# Antibody Fv variants against 2-iminobutanoate/2-iminopropanoate deaminase

Target, 2-iminobutanoate/2-iminopropanoate deaminase: MSNTVVRRIIQSSFAPAAIGPYSQAVLVDKTLYISGQLGLDTQTGSLVPGGVEAEAKKALDNMGHILEAAGISYKNVVKTTVLLADIGDFGKVNEIYRQYFTENFPARAAYQVAALPRAGRVEIEAVAVVGTIEEQ

Starting Fv, with heavy (H:) and light (L:) chains each numbered sequentially: VH: QVQLVQSGAEVKKPGASVKVSCKASGYTQSFGTINWVRQAPGQGLEWMGWIFRYHGSTNYAQKVQGRVTMTADTSTSTAYMDLRSLRSDDTAVYYCARYGSEILPTGMYVWGQGTTVTVSS VL: DIVMTQTPLSLSVTPGQPASISCKSSQSLVQYDGIIFLYWYLQKPGQPPQLLIYKVSNRASGVPDRFSGSGSGTDFTLKISRVEAEDVGIYYCMQDDMGLETFGQGTKVEIK

A model of the two together, with the target as the first chain:
């Protein structure tokens, strides 16, 4: 047998479309790599109003649509990276985040960056596993 | 597999409201975005909008904007479509439907059985 | 909104003969990465719609290979290579533009 690895592009029409040289998500075998999500309204391509909390909610909703396209949910996410325009916003973002990741939390990095696309206040990327996860 | 089971038929008078339920059964992890589509007698399919179950995110068709509210209860895996200020031309079969996924065909792959709403004097 | 226009609106087909349904969009459906969210549904008499074709040309599970979809840009086609009695119903194309979904007006297929 060959050492062939299957790669599949995962896309949801309910999340902001890719507008550059990237995919919303890439599935390699059972591992789903999800591009960083900003708080963009899918239809306008603009940041939602309401500041970092509204942006975090929308970013996680966008991620949820992509997870749904892969047939999984937030429970399948094993790693997140939270990129912040201002580290002082982490508490606010964390309050939104815990509404989506409620148990068996993903591994996480969170840190401040020099700038985010679209002057966003938060960007969240994730790695998920497709299939049923048995907890031990 | 996921099944969508809708509430029963309704007969309403003009000016009233109707609330149709759509319960996902089976593997609830795939309950996410629920679309609502209606079909007036002898007419084609008309998309009404969708609800994403987290935090009530919605998108409504312009024709029903202002008269429709879509909600979801994640604890019961049930979506609701509430249509207000009913008119006779709201008489239709109302369907809920869900997109498939990577392991299921995409598009509206899972459909409810339909709920007949009749609006008459 | 994107308008989807089907032709013909009605087809009467001799069993075993081919059928072809056109669906045209008011603007290109091609995304940056080449993906096209274009779908075909069949609604048999008295039933909810059922998915036939997703993303232009992929058959849904259980759909016979006599059904095929094709097209790009604004022009899309559903073909039935040999129409059977069970294929009677109304066929709809649908597009999905960033969560705004639009159906064509439907094509009724019936047996002569």
């Amino acid at each position: 047998m060959s050492n062939t690895v299957v790669r599949r592009i995962i896309q949801s029409s309910f999340a902001p479309a890719a507008i550059g040289p990237y995919s919303q998500a890439v599935l390699v075998d059972k591992t789903l790599y999800i591009s960083g999500q900003l708080g963009l309204d899918t239809q306008t391509g603009s940041l939602v109003p309401g500041g970092v909390e509204a942006e975090a909610k929308k970013a996680l909703d966008n991620m949820g649509h992509i997870l749904e396209a892969a047939g999984i949910s937030y429970k399948n996410v094993v790693k997140t990276t939270v990129l912040l325009a201002d580290i002082g916003d982490f508490g606010k973002v964390n309050e939104i985040y815990r509404q989506y990741f409620t148990e068996n939390f993903p591994a996480r990095a969170a840190y401040q960056v020099a700038a985010l696309p679209r002057a966003g206040r938060v960007e969240i990327e994730a790695v998920a596993v497709v299939g049923t996860i048995e907890e031990q | 597999q996921v099944q969508l089971v809708q509430s029963g038929a309704e007969v309403k008078k003009p000016g009233a409201s109707v609330k149709v339920s759509c319960k996902a059964s089976g593997y609830t992890q795939s309950f996410g975005t629920i679309n609502w589509v209606r079909q007036a007698p002898g007419q084609g399919l008309e998309w009404m909008g969708w609800i994403f179950r987290y935090h009530g995110s919605t998108n409504y068709a312009q024709k029903v904007q202002g008269r429709v509210t879509m909600t979801a209860d994640t604890s019961t895996s049930t979506a609701y479509m509430d249509l207000r200020s009913l008119r006779s031309d709201d008489t239709a079969v109302y369907y809920c439907a869900r997109y498939g996924s990577e392991i299921l065909p995409t598009g509206m792959y899972v459909w409810g059985q339909g709920t007949t709403v009749t609006v008459s004097s | 909104d994107i308008v989807m226009t089907q032709t013909p609106l009605s087809l009467s087909v001799t069993p075993g003969q081919p059928a072809s349904i056109s669906c045209k969009s008011s603007q290109s459906l091609v995304q940056y990465d080449g993906i096209i969210f274009l779908y075909w549904y069949l609604q048999k008499p008295g039933q909810p719609p059922q998915l036939l074709i997703y993303k232009v040309s992929n058959r849904a599970s259980g759909v016979p290979d006599r059904f095929s979809g094709s097209g790009s840009g604004t022009d899309f086609t559903l073909k039935i290579s040999r129409v059977e009695a069970e294929d009677v119903g109304i066929y709809y194309c649908m597009q999905d533009d960033m969560g705004l979904e639009t159906f064509g007006q439907g094509t009724k297929v019936e047996i002569k």

All structures and binding effects here were computed and would need confirming by experiment.

## Heavy-chain loops and the light-chain edge

The first candidate combined H:Ser30Val, H:Tyr54Met and H:Ser101Thr. In the starting design, which served as the reference, H:Tyr54 lay against target Tyr74 and H:Ser101 against target Ala69, while H:Ser30 had no stable partner. The variant was predicted to bind less tightly than the reference. It could not be placed reliably on the target, so the cause remained unclear.

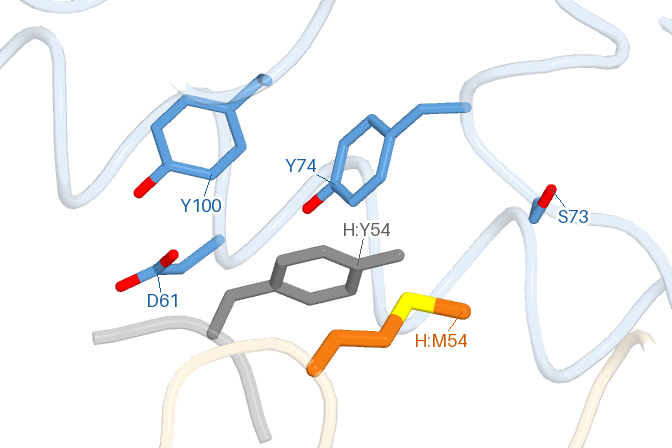
H:Tyr54Met near target Asp61, Ser73, Tyr74 and Tyr100, with the old side chain gray, the new one orange and target residues blue. In every panel, a dashed line is a polar contact in that particular model; the discussion ignores those that don't recur across predictions.

H:Tyr54Leu, L:Tyr32His and L:Gly99Met came next. H:Tyr54 had touched target Tyr74, L:Tyr32 had covered target Ile19 and Gly20, and L:Gly99 had shared a backbone hydrogen bond with target Ser13. The computed consequence for complex formation was a large loss. No dependable structure emerged. Replacing glycine may have strained that backbone pairing, but the edit was not tested alone.

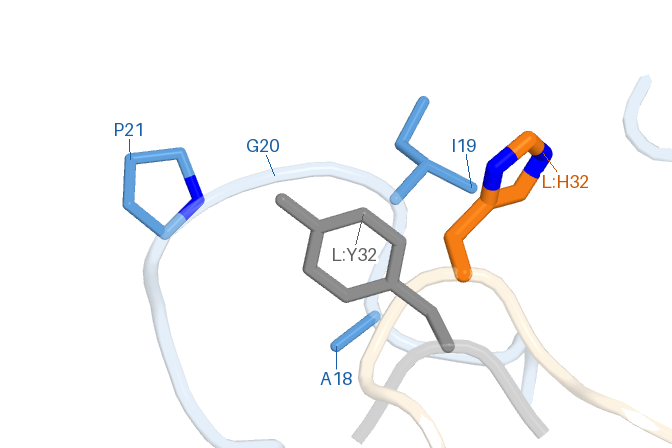
L:Tyr32His beside target Ala18, Ile19, Gly20 and Pro21.

L:Met98Lys and L:Glu101Asp altered CDR-L3, where the methionine rested on target Thr42 and the glutamate grazed target Phe14. Predicted binding was enhanced, and both edits entered the reference. L:Lys98 reached target Gln43 as well as Thr42, L:Asp101 made no lasting contact, and L:Asp96 traded packing on target Ser13 for a backbone hydrogen bond. Lysine plausibly suited this polar patch, though either edit could have been responsible.

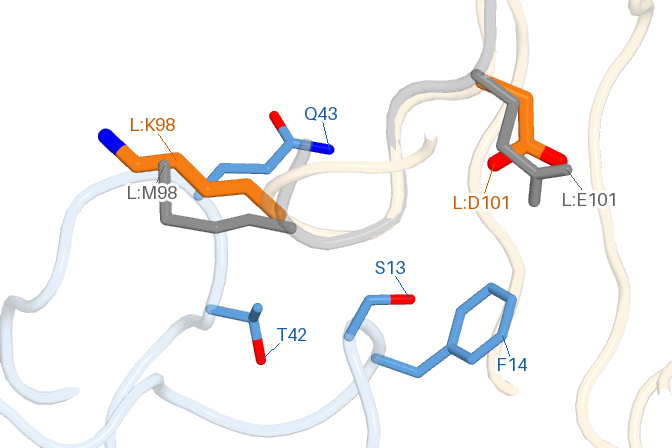
L:Met98Lys and L:Glu101Asp with target Ser13, Phe14, Thr42 and Gln43.

H:Ser101Asn enlarged a CDR-H3 residue that now only skimmed target Glu68 through Gly71. For modelled binding the edit was neutral, and it was not kept. The asparagine settled against target Ala69 and Gly71, but L:Asp96 lost its backbone bond to target Ser13, perhaps offsetting the added packing.

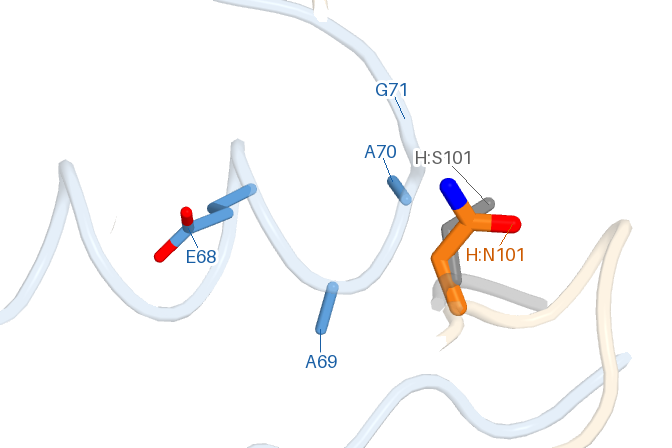
H:Ser101Asn alongside target Glu68, Ala69, Ala70 and Gly71.

## CDR-H2, the target helices and the surrounding loops

H:His55Ser removed a CDR-H2 ring that leaned on target Gln99 and Tyr100. Binding was expected to increase, and this candidate became the reference. The serine still touched target Tyr100 and formed a hydrogen bond to target Asp61, while H:Tyr54 gained contact with target Ser73. A small hydroxyl donor probably fitted beside that helix carboxylate better than the bulkier imidazole.

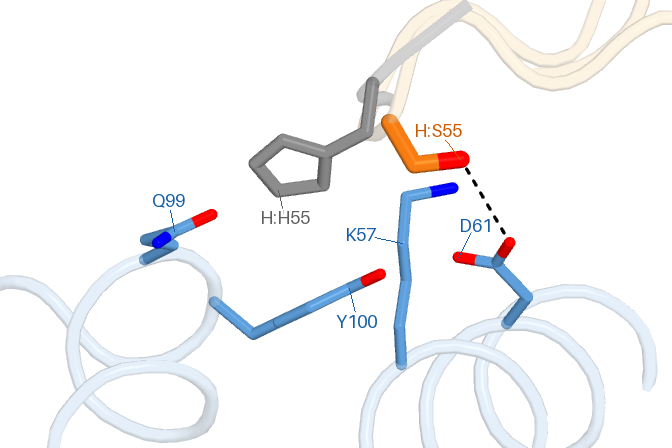
H:His55Ser among target Lys57, Asp61, Gln99 and Tyr100.

H:Trp50Ala was paired with H:Glu102Leu. The tryptophan had lain against target Phe14 and His65, and the CDR-H3 glutamate had bonded backbone to backbone with target Ala69. The variant was predicted to bind about as tightly as the reference, which stayed in place. H:Ala50 hardly reached target Phe14, whereas H:Leu102 kept the backbone bond and added hydrophobic contact with target Leu27 and Ala70. H:Thr33 also gained a hydrogen bond to target His65. These gains may have compensated for the missing ring.

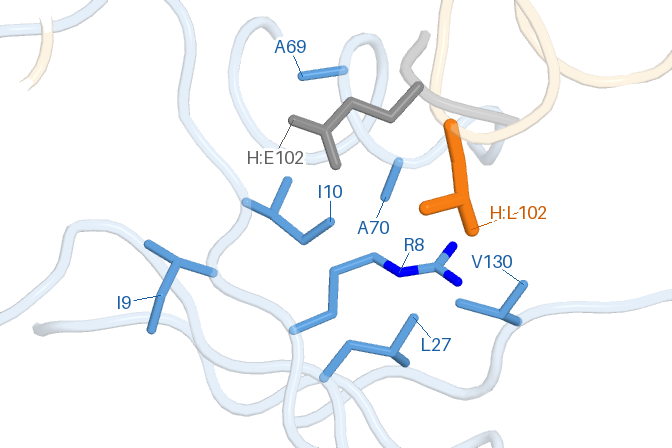
H:Glu102Leu near target Ile10, Leu27, Ala69 and Ala70.

Another candidate carried H:Phe52Thr, H:Ser55Thr and L:Asp33His. H:Phe52 had spanned target Asp61, Gly64, His65 and Tyr74. H:Ser55 had hydrogen-bonded to target Asp61 and touched Tyr100, and L:Asp33 had hydrogen-bonded to target Gln11. The predicted result for complex formation was a heavy loss. The binding geometry was uncertain, and although removing the broad aromatic surface was a plausible cause, each edit had altered an existing contact.

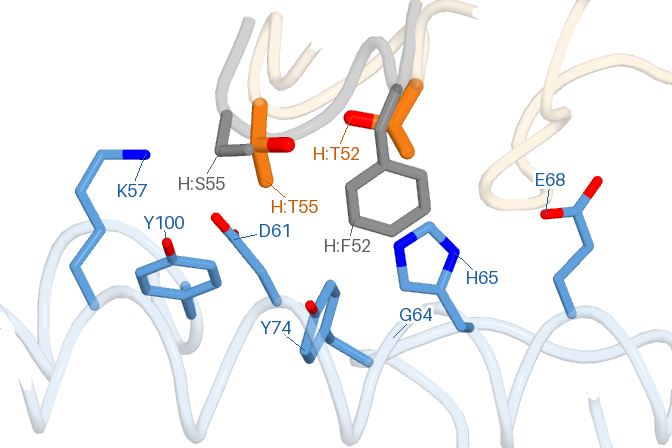
H:Ser55Thr and H:Phe52Thr with target Asp61, Gly64, His65, Tyr74 and Tyr100.

L:Ile35Val trimmed a CDR-L1 side chain that sat against target Gln11. Computed binding was essentially unaffected, and the reference kept isoleucine. Valine made the same contact, suggesting that the extra carbon mattered little. Elsewhere, H:Tyr54 slipped off target Ser73.

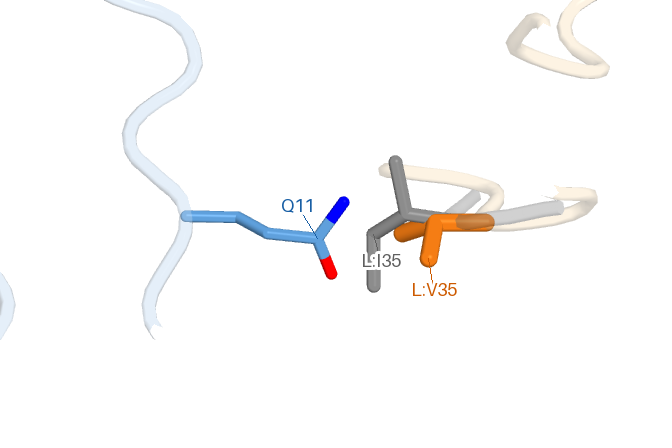
L:Ile35Val next to target Gln11.

H:Ser55Asp put a charge on the residue that hydrogen-bonded to target Asp61 and touched Tyr100. For predicted binding, the edit was strongly detrimental. The aspartate formed a salt bridge with target Lys57 but also sat close to the negative Asp61. H:Ser57 lost its hydrogen bonds to both of those target residues, and H:Tyr54 lost target Ser73. Repulsion and the disturbed polar network likely outweighed the salt bridge.

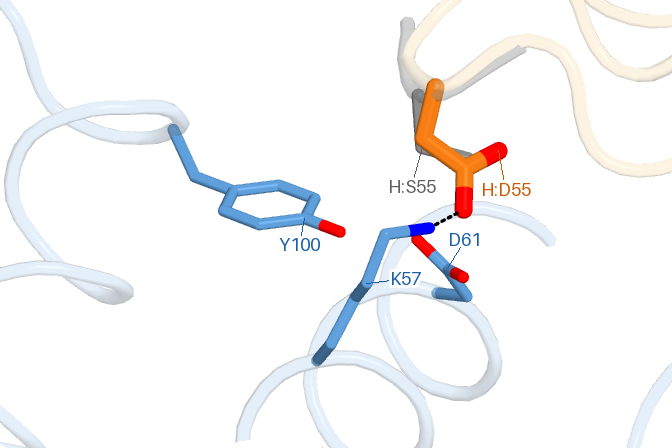
H:Ser55Asp beside target Lys57, Asp61 and Tyr100.

H:Tyr54Lys replaced the ring resting on target Ser73 and Tyr74. Binding was expected to stay level with the reference, so the candidate was set aside. The lysine lay along target Tyr74 and Tyr100, and H:Phe31 gained contact with target Glu68, Ser73 and Tyr74, while H:Ser55 lost target Tyr100. The long aliphatic stem of lysine seemed an adequate substitute for the ring.

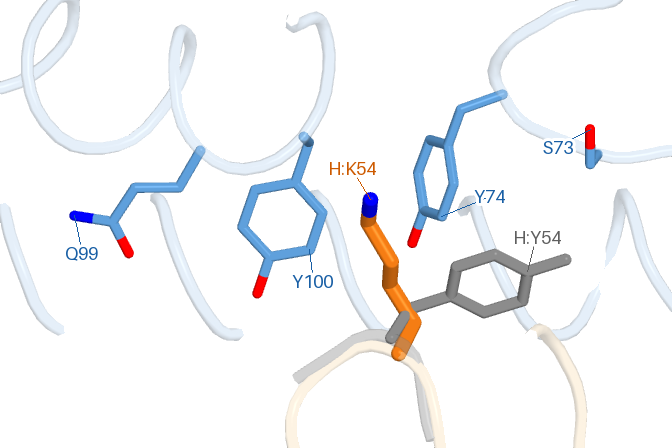
H:Tyr54Lys with target Ser73, Tyr74, Gln99 and Tyr100.

H:Ile103Val shortened a CDR-H3 residue that only brushed target Arg8, Ala70 and Val130. The modelled complex was about as tight as the reference, and the edit was dropped. Valine made glancing contact with target Ala69 and Ala70, consistent with a peripheral position.

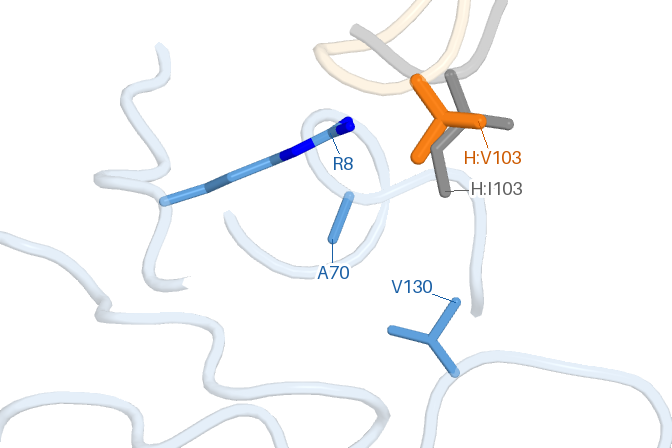
H:Ile103Val near target Arg8, Ala70 and Val130.

H:Trp50Ile changed the aromatic residue that covered target Phe14 and His65. The computed effect on complex formation was a large loss. Isoleucine retained only target Phe14. H:Phe52 picked up that same residue while losing target Asp61 and Gly64, and H:Ser55 lost its bond to target Asp61. Since alanine had been tolerated alongside H:Glu102Leu, the missing ring might not have been the whole explanation. The branched isoleucine may have displaced CDR-H2 from the helix, or the leucine may have masked a cost of alanine.

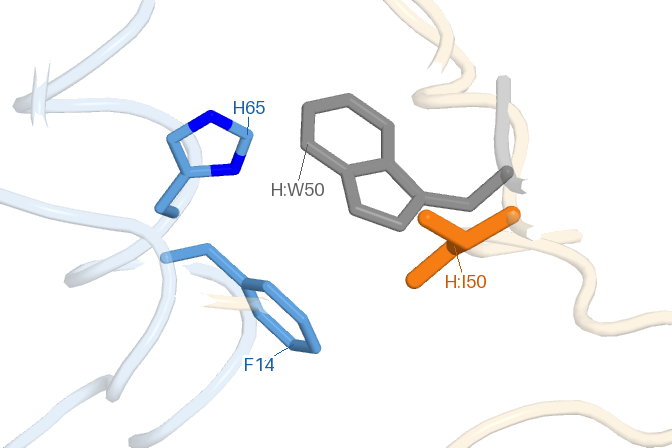
H:Trp50Ile facing target Phe14 and His65.

## CDR-H1 and CDR-H2 around target Tyr74

H:Thr28Leu, H:Tyr54Lys and L:Tyr32Ser were made together. H:Thr28 had no consistent partner, H:Tyr54 touched target Ser73 and Tyr74, and L:Tyr32 touched target Ile19 and Gly20. Predicted binding was enhanced, and all three edits joined the reference. H:Leu28 met the hydrophobic target Ile72, H:Tyr27 contacted target Gly71 and hydrogen-bonded to its backbone, and H:Phe31 reached target Gly64. H:Lys54 lay along target Tyr74 and Tyr100 and bonded to the backbone of target Gln99, while L:Ser32 bonded to that of target Ala18. Because H:Tyr54Lys alone had been neutral, the gain probably required one or both of the other edits.

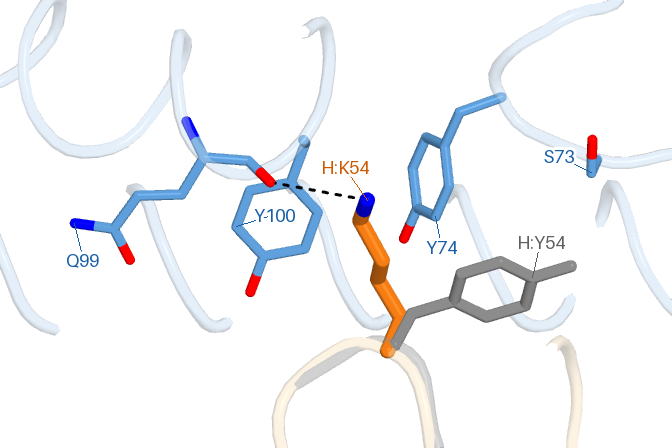
H:Tyr54Lys among target Ser73, Tyr74, Gln99 and Tyr100.

H:Phe52Tyr, H:Lys54Phe and H:Leu104Ile followed. H:Phe52 had covered target Asp61, Gly64 and His65, H:Lys54 had engaged target Tyr74, Gln99 and Tyr100, and H:Leu104 had made no regular contact. For modelled binding, the combination was detrimental. H:Tyr52 kept the packing and added a hydrogen bond to target Tyr74, but H:Phe54 touched only that tyrosine. H:Phe31 took over target Gly71 and Ile72 from H:Tyr27 and H:Leu28, and H:Ser55 gained a backbone hydrogen bond to target Lys57. The new contacts apparently did not repay those lost at H:54 and in CDR-H1.

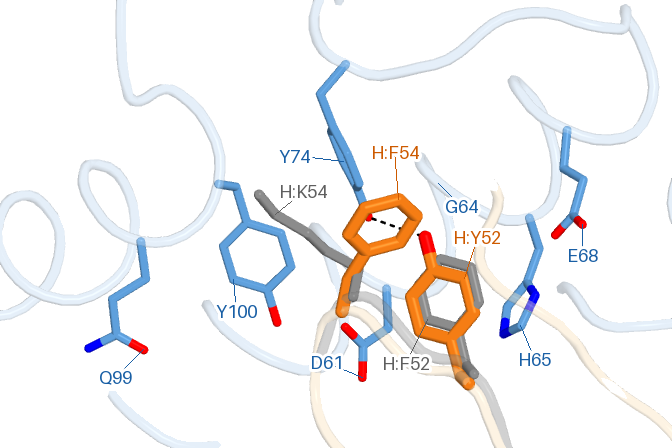
H:Phe52Tyr and H:Lys54Phe with target Asp61, Gly64, His65, Tyr74, Gln99 and Tyr100.

A further candidate joined H:Phe31Asn, H:Gly32Asn and H:Ser55Gly. H:Phe31 had nestled among target Gly64, Glu68, Ser73 and Tyr74, H:Gly32 had grazed target Glu68, and H:Ser55 had engaged target Asp61 and Tyr100. Binding was expected to decrease sharply relative to the reference. No trustworthy arrangement of the complex was obtained. Lost aromatic packing, crowding at the former glycine and the missing serine hydroxyl were all possible causes.

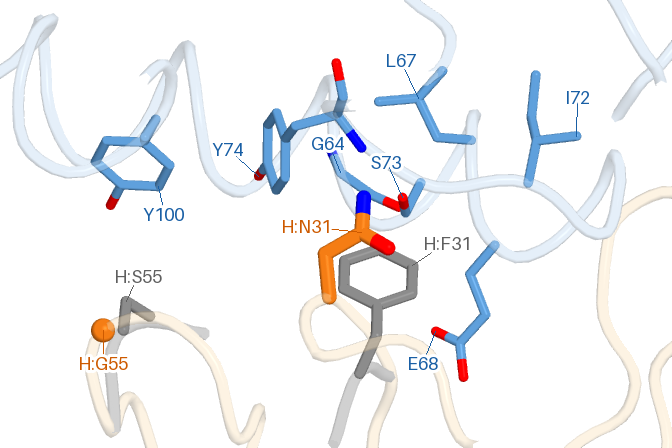
H:Phe31Asn and H:Ser55Gly, with the variant overlaid on the reference pose, near target Gly64, Glu68, Ser73, Tyr74 and Tyr100.

## The whole interface

The best design carried H:Thr28Leu, H:Tyr54Lys, H:His55Ser, L:Tyr32Ser, L:Met98Lys and L:Glu101Asp. It was predicted to bind far better than the start, and its interface was modelled with confidence.

Best design: VH: QVQLVQSGAEVKKPGASVKVSCKASGYLQSFGTINWVRQAPGQGLEWMGWIFRKSGSTNYAQKVQGRVTMTADTSTSTAYMDLRSLRSDDTAVYYCARYGSEILPTGMYVWGQGTTVTVSS VL: DIVMTQTPLSLSVTPGQPASISCKSSQSLVQSDGIIFLYWYLQKPGQPPQLLIYKVSNRASGVPDRFSGSGSGTDFTLKISRVEAEDVGIYYCMQDDKGLDTFGQGTKVEIK

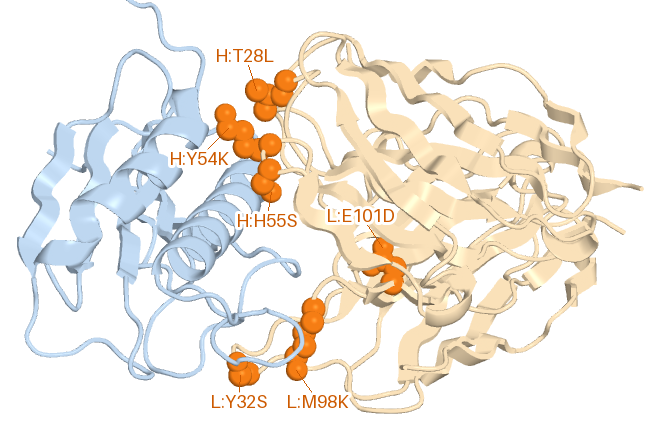
The whole complex, with the target pale blue, the binder pale orange and side chains that differed from the start as orange spheres.

The predictions favored an aromatic core of H:Phe31, H:Trp50 and H:Phe52 over target Phe14 and the helix face from Asp61 to Glu68, supported by H:Thr33 and H:Tyr99. Beside target Asp61, they favored a small, neutral hydrogen-bond donor at H:55, working alongside H:Ser57. The light chain held the target loops through polar contacts, with L:Asp33 at target Gln11 and both L:Asp96 and the L:Gly99 backbone at target Ser13.

At the rim, the favored combinations had a hydrophobic residue at H:28, lysine at H:54 and L:98, and serine at L:32, though none was shown to help alone. Conservative edits at L:35 and H:103 made little predicted difference. The clearest things to avoid were a negative charge at H:55 and isoleucine at H:50. The predictions also disfavored combinations that removed the ring at H:31 or H:52, or gave L:99 a bulky side chain.